Q: The target is a cystatin domain-containing protein from Opisthorchiidae, possibly a single domain of it: MWVSLVVAFACLSVYETQAYRFGLLGGYSQPECPTDEQQKMFSSMIQQSGQENGLSELDGSSTVDVLQVEMQIVQGTNYRGLVRVNDNDCYTVVIHEDLPNQYGSDGPYSILGVNDAECSPEIDC

The starting minibinder is: NEEREALEEILEALLNAALRITEIMKEIYENSGESPEGKEMRDRLAEIHKIIHKGIVAVQSILAQ

Here is the predicted structure of the unmutated complex.
């Protein structure tokens, strides 16, 4: 057991730059195409709370297109979406969904963060 | 590397278990709402989810090294 762990650590130092298929760096899954439910969730949350989370130029006529979604299991679920607004600017938006024993009157979703991003999804949808 | 592959399989199983528990909790909520019985069932499942989540974090940490 212990000897196998020492060998495993030595091998890992050779592979530490290797990409992990399951999103092990940072704990997110591989990117996937959004489900219809995920597209609606991102669109709804961005329209409700996007301006106060850094999307200050967003308005009621803005379009939101989710290009890819990654998932992280926490106490609940974090969704990291690459979104394109008005067919022009892209952002990484992280939305948290509460575990169902934690639902409050505010609903289960909250935006955790928005960052500028390249419109370069890893997958075609 | 058999040990890494075994950890990746364990991680996949833990992730799937966590997702299934979450789905069961959602179903209970849809059927029971905020009833005390439903809430107790969801809280018990959340305790199991917490244990599984600790396992996920531990395995992810080892695989990230």

A: All structures and binding changes here are computational predictions, with no measurement to confirm them.

Q: Is H53Y predicted to compromise recognition of the target?

A: No, predicted recognition is unaffected. On the binder's second helix, H53 rests against target V74. The longer tyrosine also reaches neighboring Q75, while binder R42 loses touch with target N101. The extra reach brings no clear benefit, so the starting design stays the reference, the design to beat.

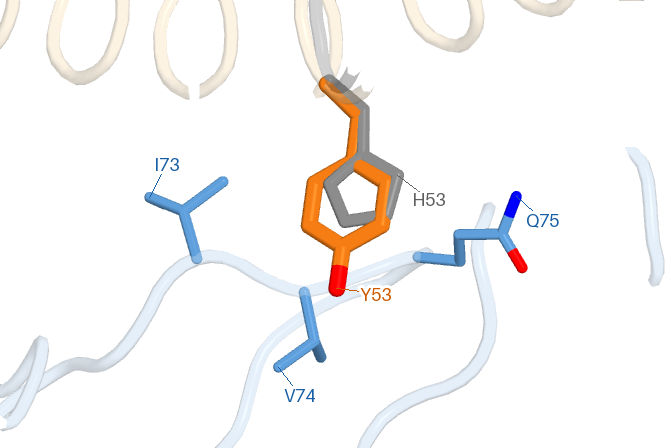
H53Y beside target I73, V74 and Q75, with the old side chain gray, the new one orange and target residues blue. The close-ups each come from a single predicted structure, whose polar contacts are dashed; the text counts only contacts that most of the models share.

Q: Estimate whether A46L improves, impairs or maintains binding.

A: It likely impairs binding. A46, on the second helix, lies against N101 in a target loop. With leucine there, the binder has no reliable predicted placement. Alanine may suit this spot because there is little room for more than a methyl group.

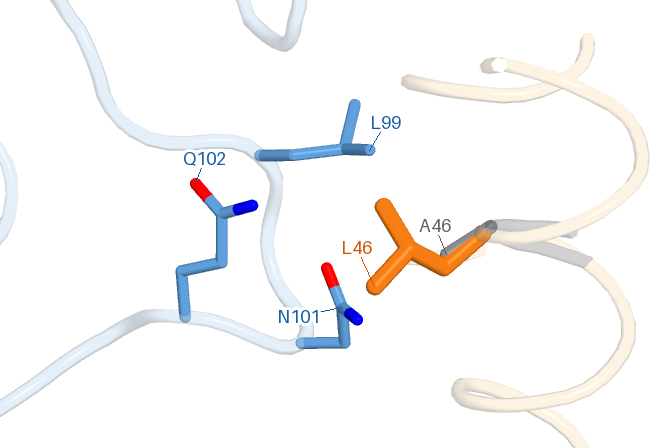
A46L with target L99, N101 and Q102.

Q: Tag the T22Y candidate as better, worse or a tie.

A: Worse, by prediction. T22, on the first helix, touches target L99, and the tyrosine version does not settle into a dependable pose. A large ring plausibly crowds a space that compact threonine fits.

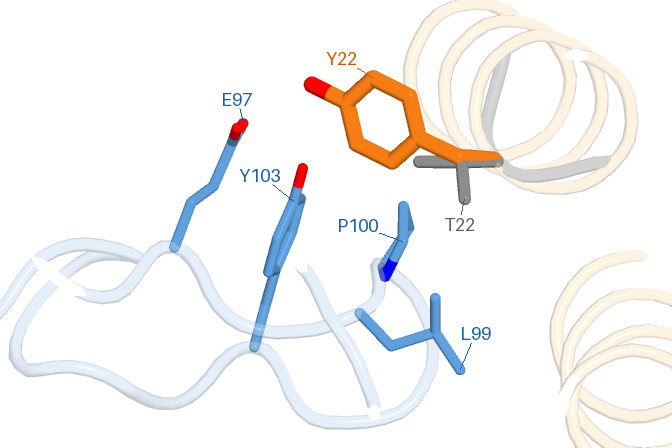
T22Y with target E97, L99, P100 and Y103.

Q: Would the N1G candidate be expected to bind better or worse than the reference?

A: Neither; about the same. Position 1 is the binder's loose N-terminal end, where neither asparagine nor glycine keeps contact with the target. The swap is not kept.

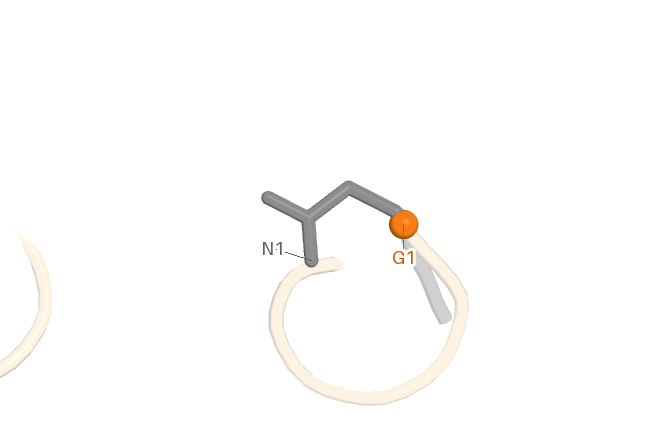
N1G, with no target residue close enough to draw.

Q: Would L19I with H49D strengthen the binder's modelled grip?

A: No, it weakens the predicted grip greatly. L19 on the first helix meets target I73, and H49 on the second meets target L99. After the swaps, no trustworthy pose emerges. Isoleucine branches closer to the backbone than leucine, and aspartate puts a negative charge beside a greasy side chain. Either could be harmful, and this candidate cannot separate them.

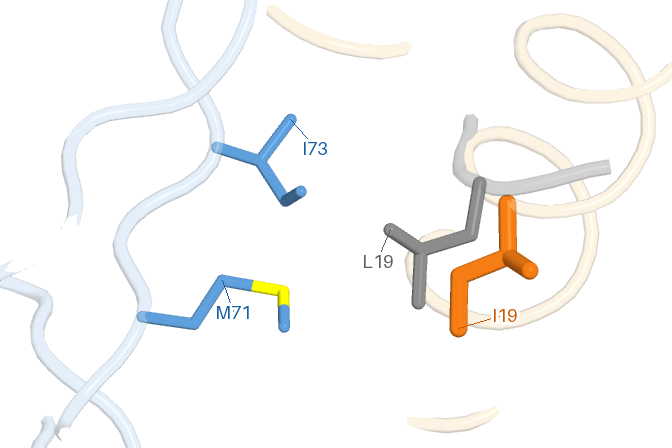
L19I with target M71 and I73.

Q: Does A64I compromise predicted recognition?

A: No, it is essentially unaffected. A64, near the end of the second helix, only grazes target L25, whereas isoleucine rests properly against it. Hydrophobic contact at this edge seems to add little, and the reference is unchanged.

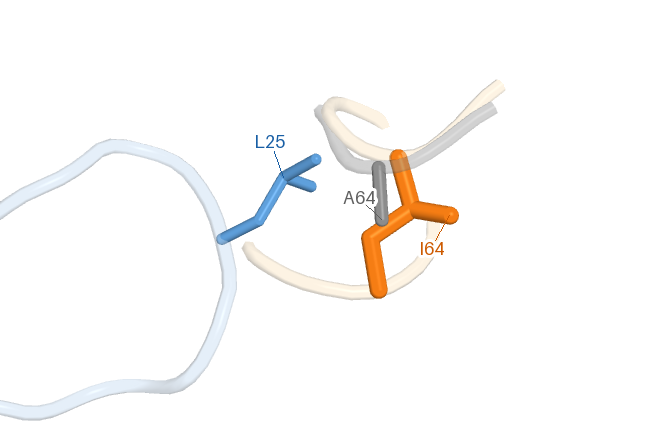
A64I with target L25.

Q: What is the estimate for E12Q together with H53Y?

A: The pair likely improves binding and becomes the reference. E12 on the first helix has no lasting target contact. Q12 lies against target R21, F22 and L24 and hydrogen-bonds to the F22 backbone, while Y53 again spans target V74 and Q75. Elsewhere, binder N16 meets target V14, and binder Q60 bonds to the backbone of target L24.

Since H53Y alone ties, Q12 probably makes the difference, though it may need the tyrosine. Its neutral amide can donate a hydrogen bond, as glutamate normally cannot, and is easier to bury beside hydrophobic residues.

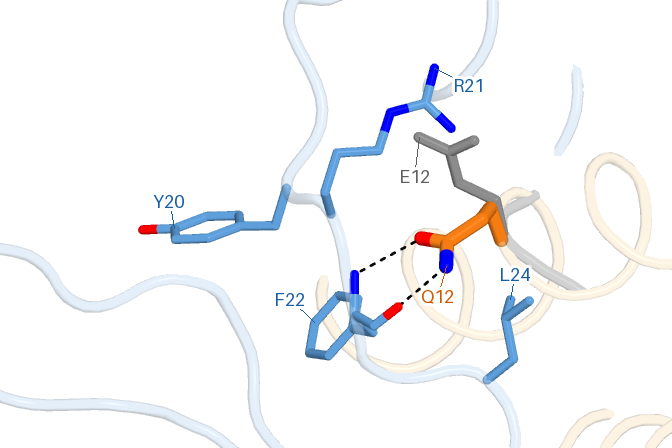
E12Q with target Y20, R21, F22 and L24.

Q: Better, worse or a tie for L15Y with Y53E?

A: The prediction is worse. On the first helix, Y15 touches target F22 and I73 just as leucine does, and E53 keeps target V74 and Q75 as neighbors. Binder L19 and T22 even gain contact with target F22 and L99, respectively. The contacts alone do not explain the decline. Extra bulk at 15 or a charge beside the target's valine could be responsible.

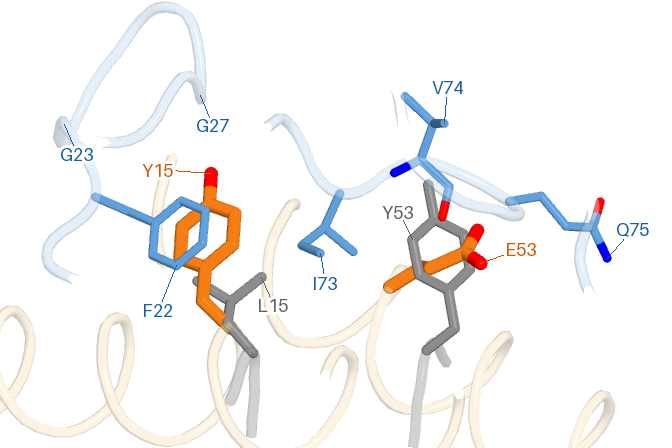
L15Y and Y53E with target F22, G23, I73, V74 and Q75.

Q: How would the N31E candidate compare with the reference?

A: Predicted binding is about the same. Position 31, late in the first helix, holds no contact with the target as either residue, so the added charge probably faces solvent. Binder R44 picks up target V3 without apparent benefit, and the swap is dropped.

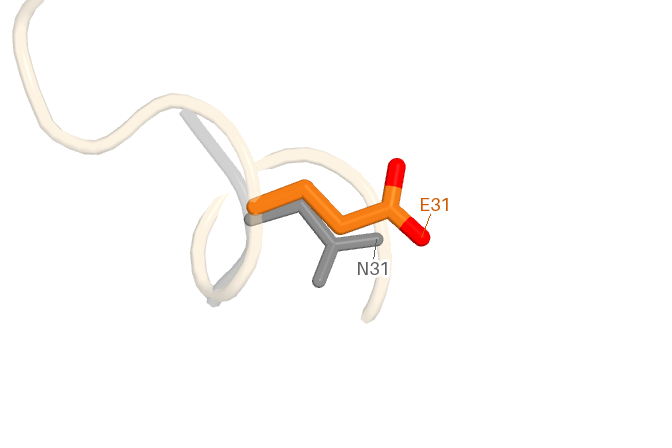
N31E, with no target residue near enough to show.

Q: Would R20E strengthen the grip?

A: No, modelled binding stays roughly where it is. R20 on the first helix has no regular partner on the target. Glutamate there touches target V14, and binder E9 forms a salt bridge with target R21. These additions appear peripheral, and arginine stays.

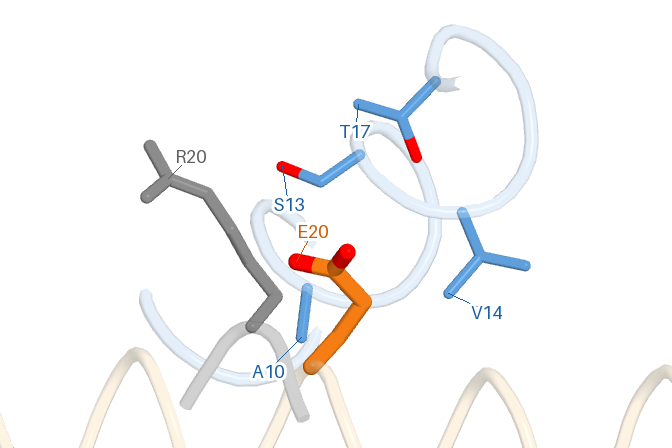
R20E with target A10, S13, V14 and T17.

Q: Does R42I compromise recognition?

A: No, predicted recognition improves, making this the new reference. R42 on the second helix lies along target P100 and N101 and hydrogen-bonds to the P100 backbone. Isoleucine gives up that bond but keeps both neighbors. Binder T22 gains contact with target L99, and binder Y29 with P100. Meanwhile, binder M25 leaves N101, and the hydrogen bonds from binder D43 to N101 and from binder Q60 to target L24 disappear.

A compact hydrophobic side chain may suit the proline ring better than a long, flexible, charged one. Exposed hydrogen bonds compete with water, so losing them can cost little.

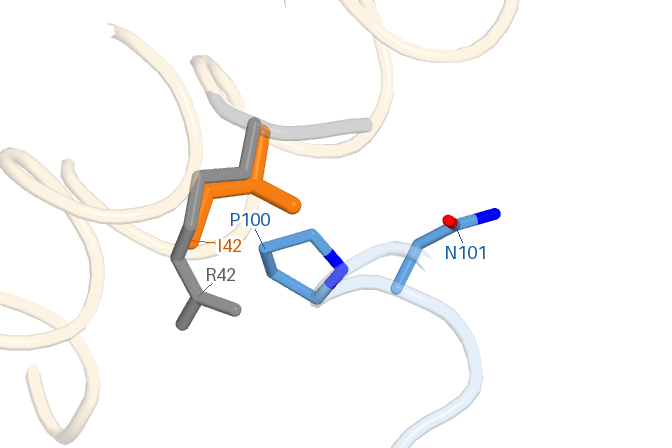
R42I with target P100 and N101.

Q: Estimate the effect of E8K with M25F.

A: They likely impair binding severely. Both sit on the first helix. K8 touches target L24 as E8 does, and F25 keeps methionine's contacts with target L99 and P100 while adding N101. However, binder T22 loses L99 and binder I42 loses P100. The rigid ring may push its neighbors off this loop, but the charge reversal at 8 could also contribute.

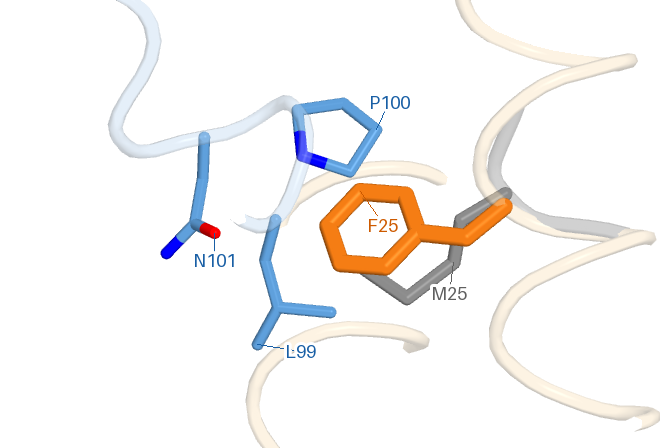
M25F with target L99, P100 and N101.

Q: Which tag fits E23M: better, worse or a tie?

A: Better, as computed, and it becomes the reference. Neither glutamate nor methionine at this first-helix position keeps a contact with the target, so contacts do not explain the gain. Removing a negative charge might help against an acidic target, but that is conjecture.

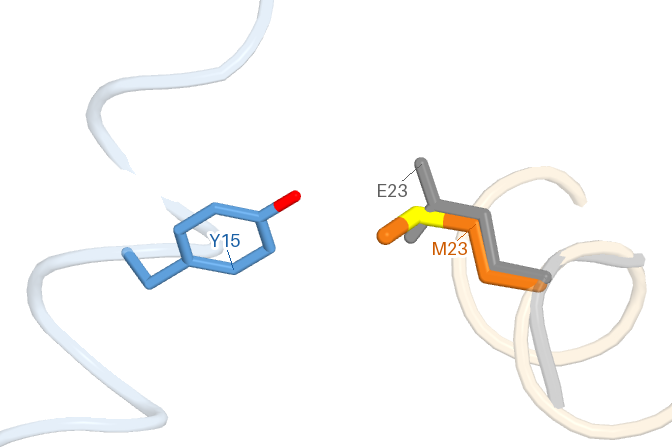
E23M with target Y15.

Q: Would the L15F candidate bind better or worse than the reference?

A: Worse, in the prediction. Phenylalanine retains leucine's partners, target F22 and I73, but the binder shifts, bringing its A18, Y53 and I56 against I73. The ring seems to be accommodated only by moving the whole binder. This fits the earlier candidate containing L15Y and suggests that leucine is the better size.

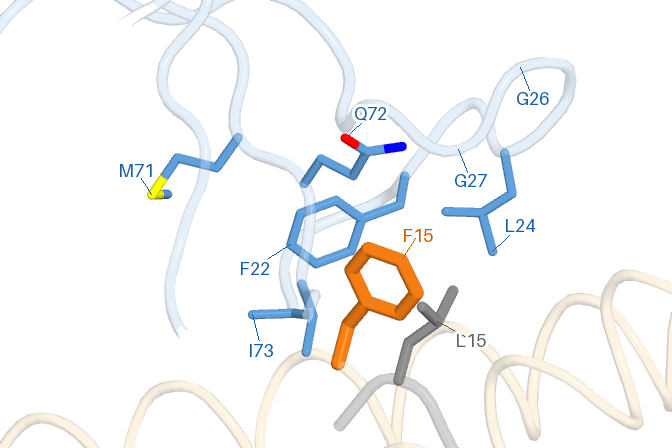
L15F with target F22, L24, M71 and I73.

Q: Would Q12P with R20W strengthen the grip?

A: No, the modelled grip weakens. Proline loses glutamine's contact and backbone hydrogen bond with target F22, and it tends to disrupt helices. W20 reaches target S13, where arginine has no partner, while binder L19 loses target M71. Losing Q12 is a plausible cause, although the tryptophan's share is unknown.

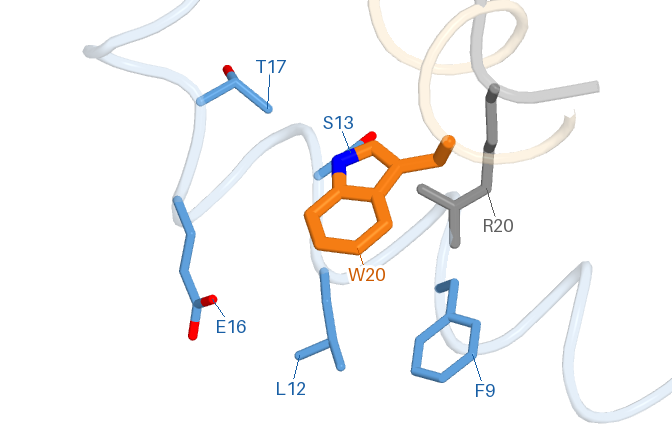
R20W with target F9, L12, S13 and T17.

Q: Does A18F compromise recognition?

A: Yes, predicted recognition is badly compromised. A18 on the first helix just brushes target I73, and with phenylalanine no credible pose is found. That light touch probably marks a narrow gap that cannot take a ring.

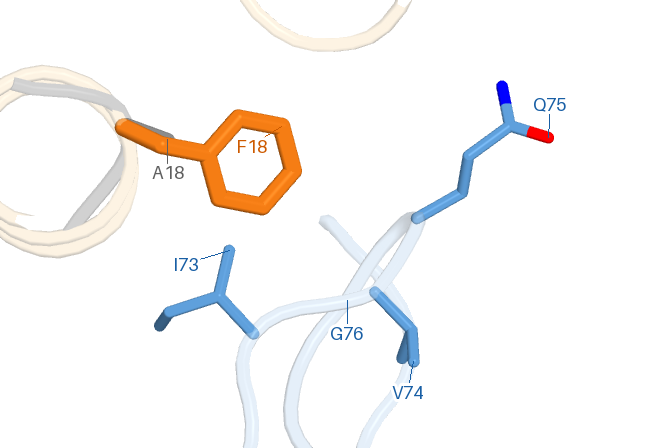
A18F with target I73, V74, Q75 and G76.

Q: Which design is best overall?

A: The one carrying E12Q, E23M, R42I and H53Y. It is predicted to bind far better than the start, with a confidently modelled interface. Its sequence is: NEEREALEEILQALLNAALRITMIMKEIYENSGESPEGKEMIDRLAEIHKIIYKGIVAVQSILAQ

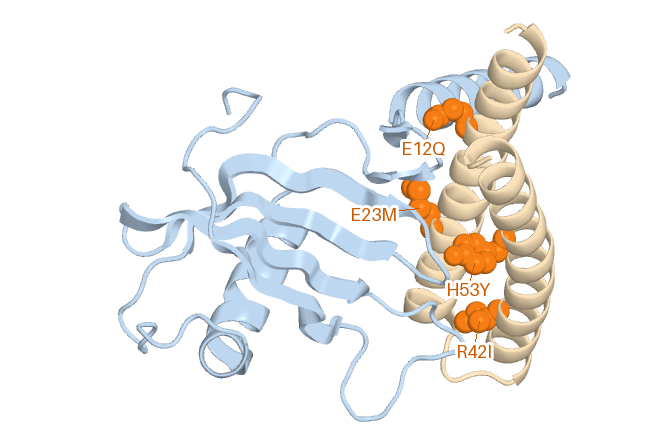
The final complex, with the target pale blue, the binder pale orange and the side chains changed from the start as orange spheres.

Q: What does this target want from a binder?

A: The predictions favor close-fitting, mostly hydrophobic coverage of two areas. In one, binder L15 and L19 cover target I73, with L15 also on F22 and L19 on Y20 and M71. Binder Y53 sits alongside on target V74 and Q75, although histidine does as well in the starting design. Polar anchors lie nearby: binder Q12 bonds to the target's F22 backbone, and binder Q60 to the backbone of target L25, whose side chain binder L11 touches.

The other area is the target loop from L99 to Y103. Binder T22, M25 and H49 surround L99, Y29 meets P100 and Y103, and small A46 lies against N101. Position 42 favors hydrophobic isoleucine over arginine, and binder K26 supplies a salt bridge to target E97. Methionine is also favored at binder position 23, for reasons the contacts leave open.

The clearest thing to avoid is extra bulk at binder positions 15, 18, 22 and 46. Proline at 12, phenylalanine at 25 and acidic residues at 49 or 53 are suspect too, though each appears only alongside another swap. The changes at 1, 31 and 64, and glutamate at 20, make little predicted difference. Added contacts help less consistently here than side chains that fit the available space.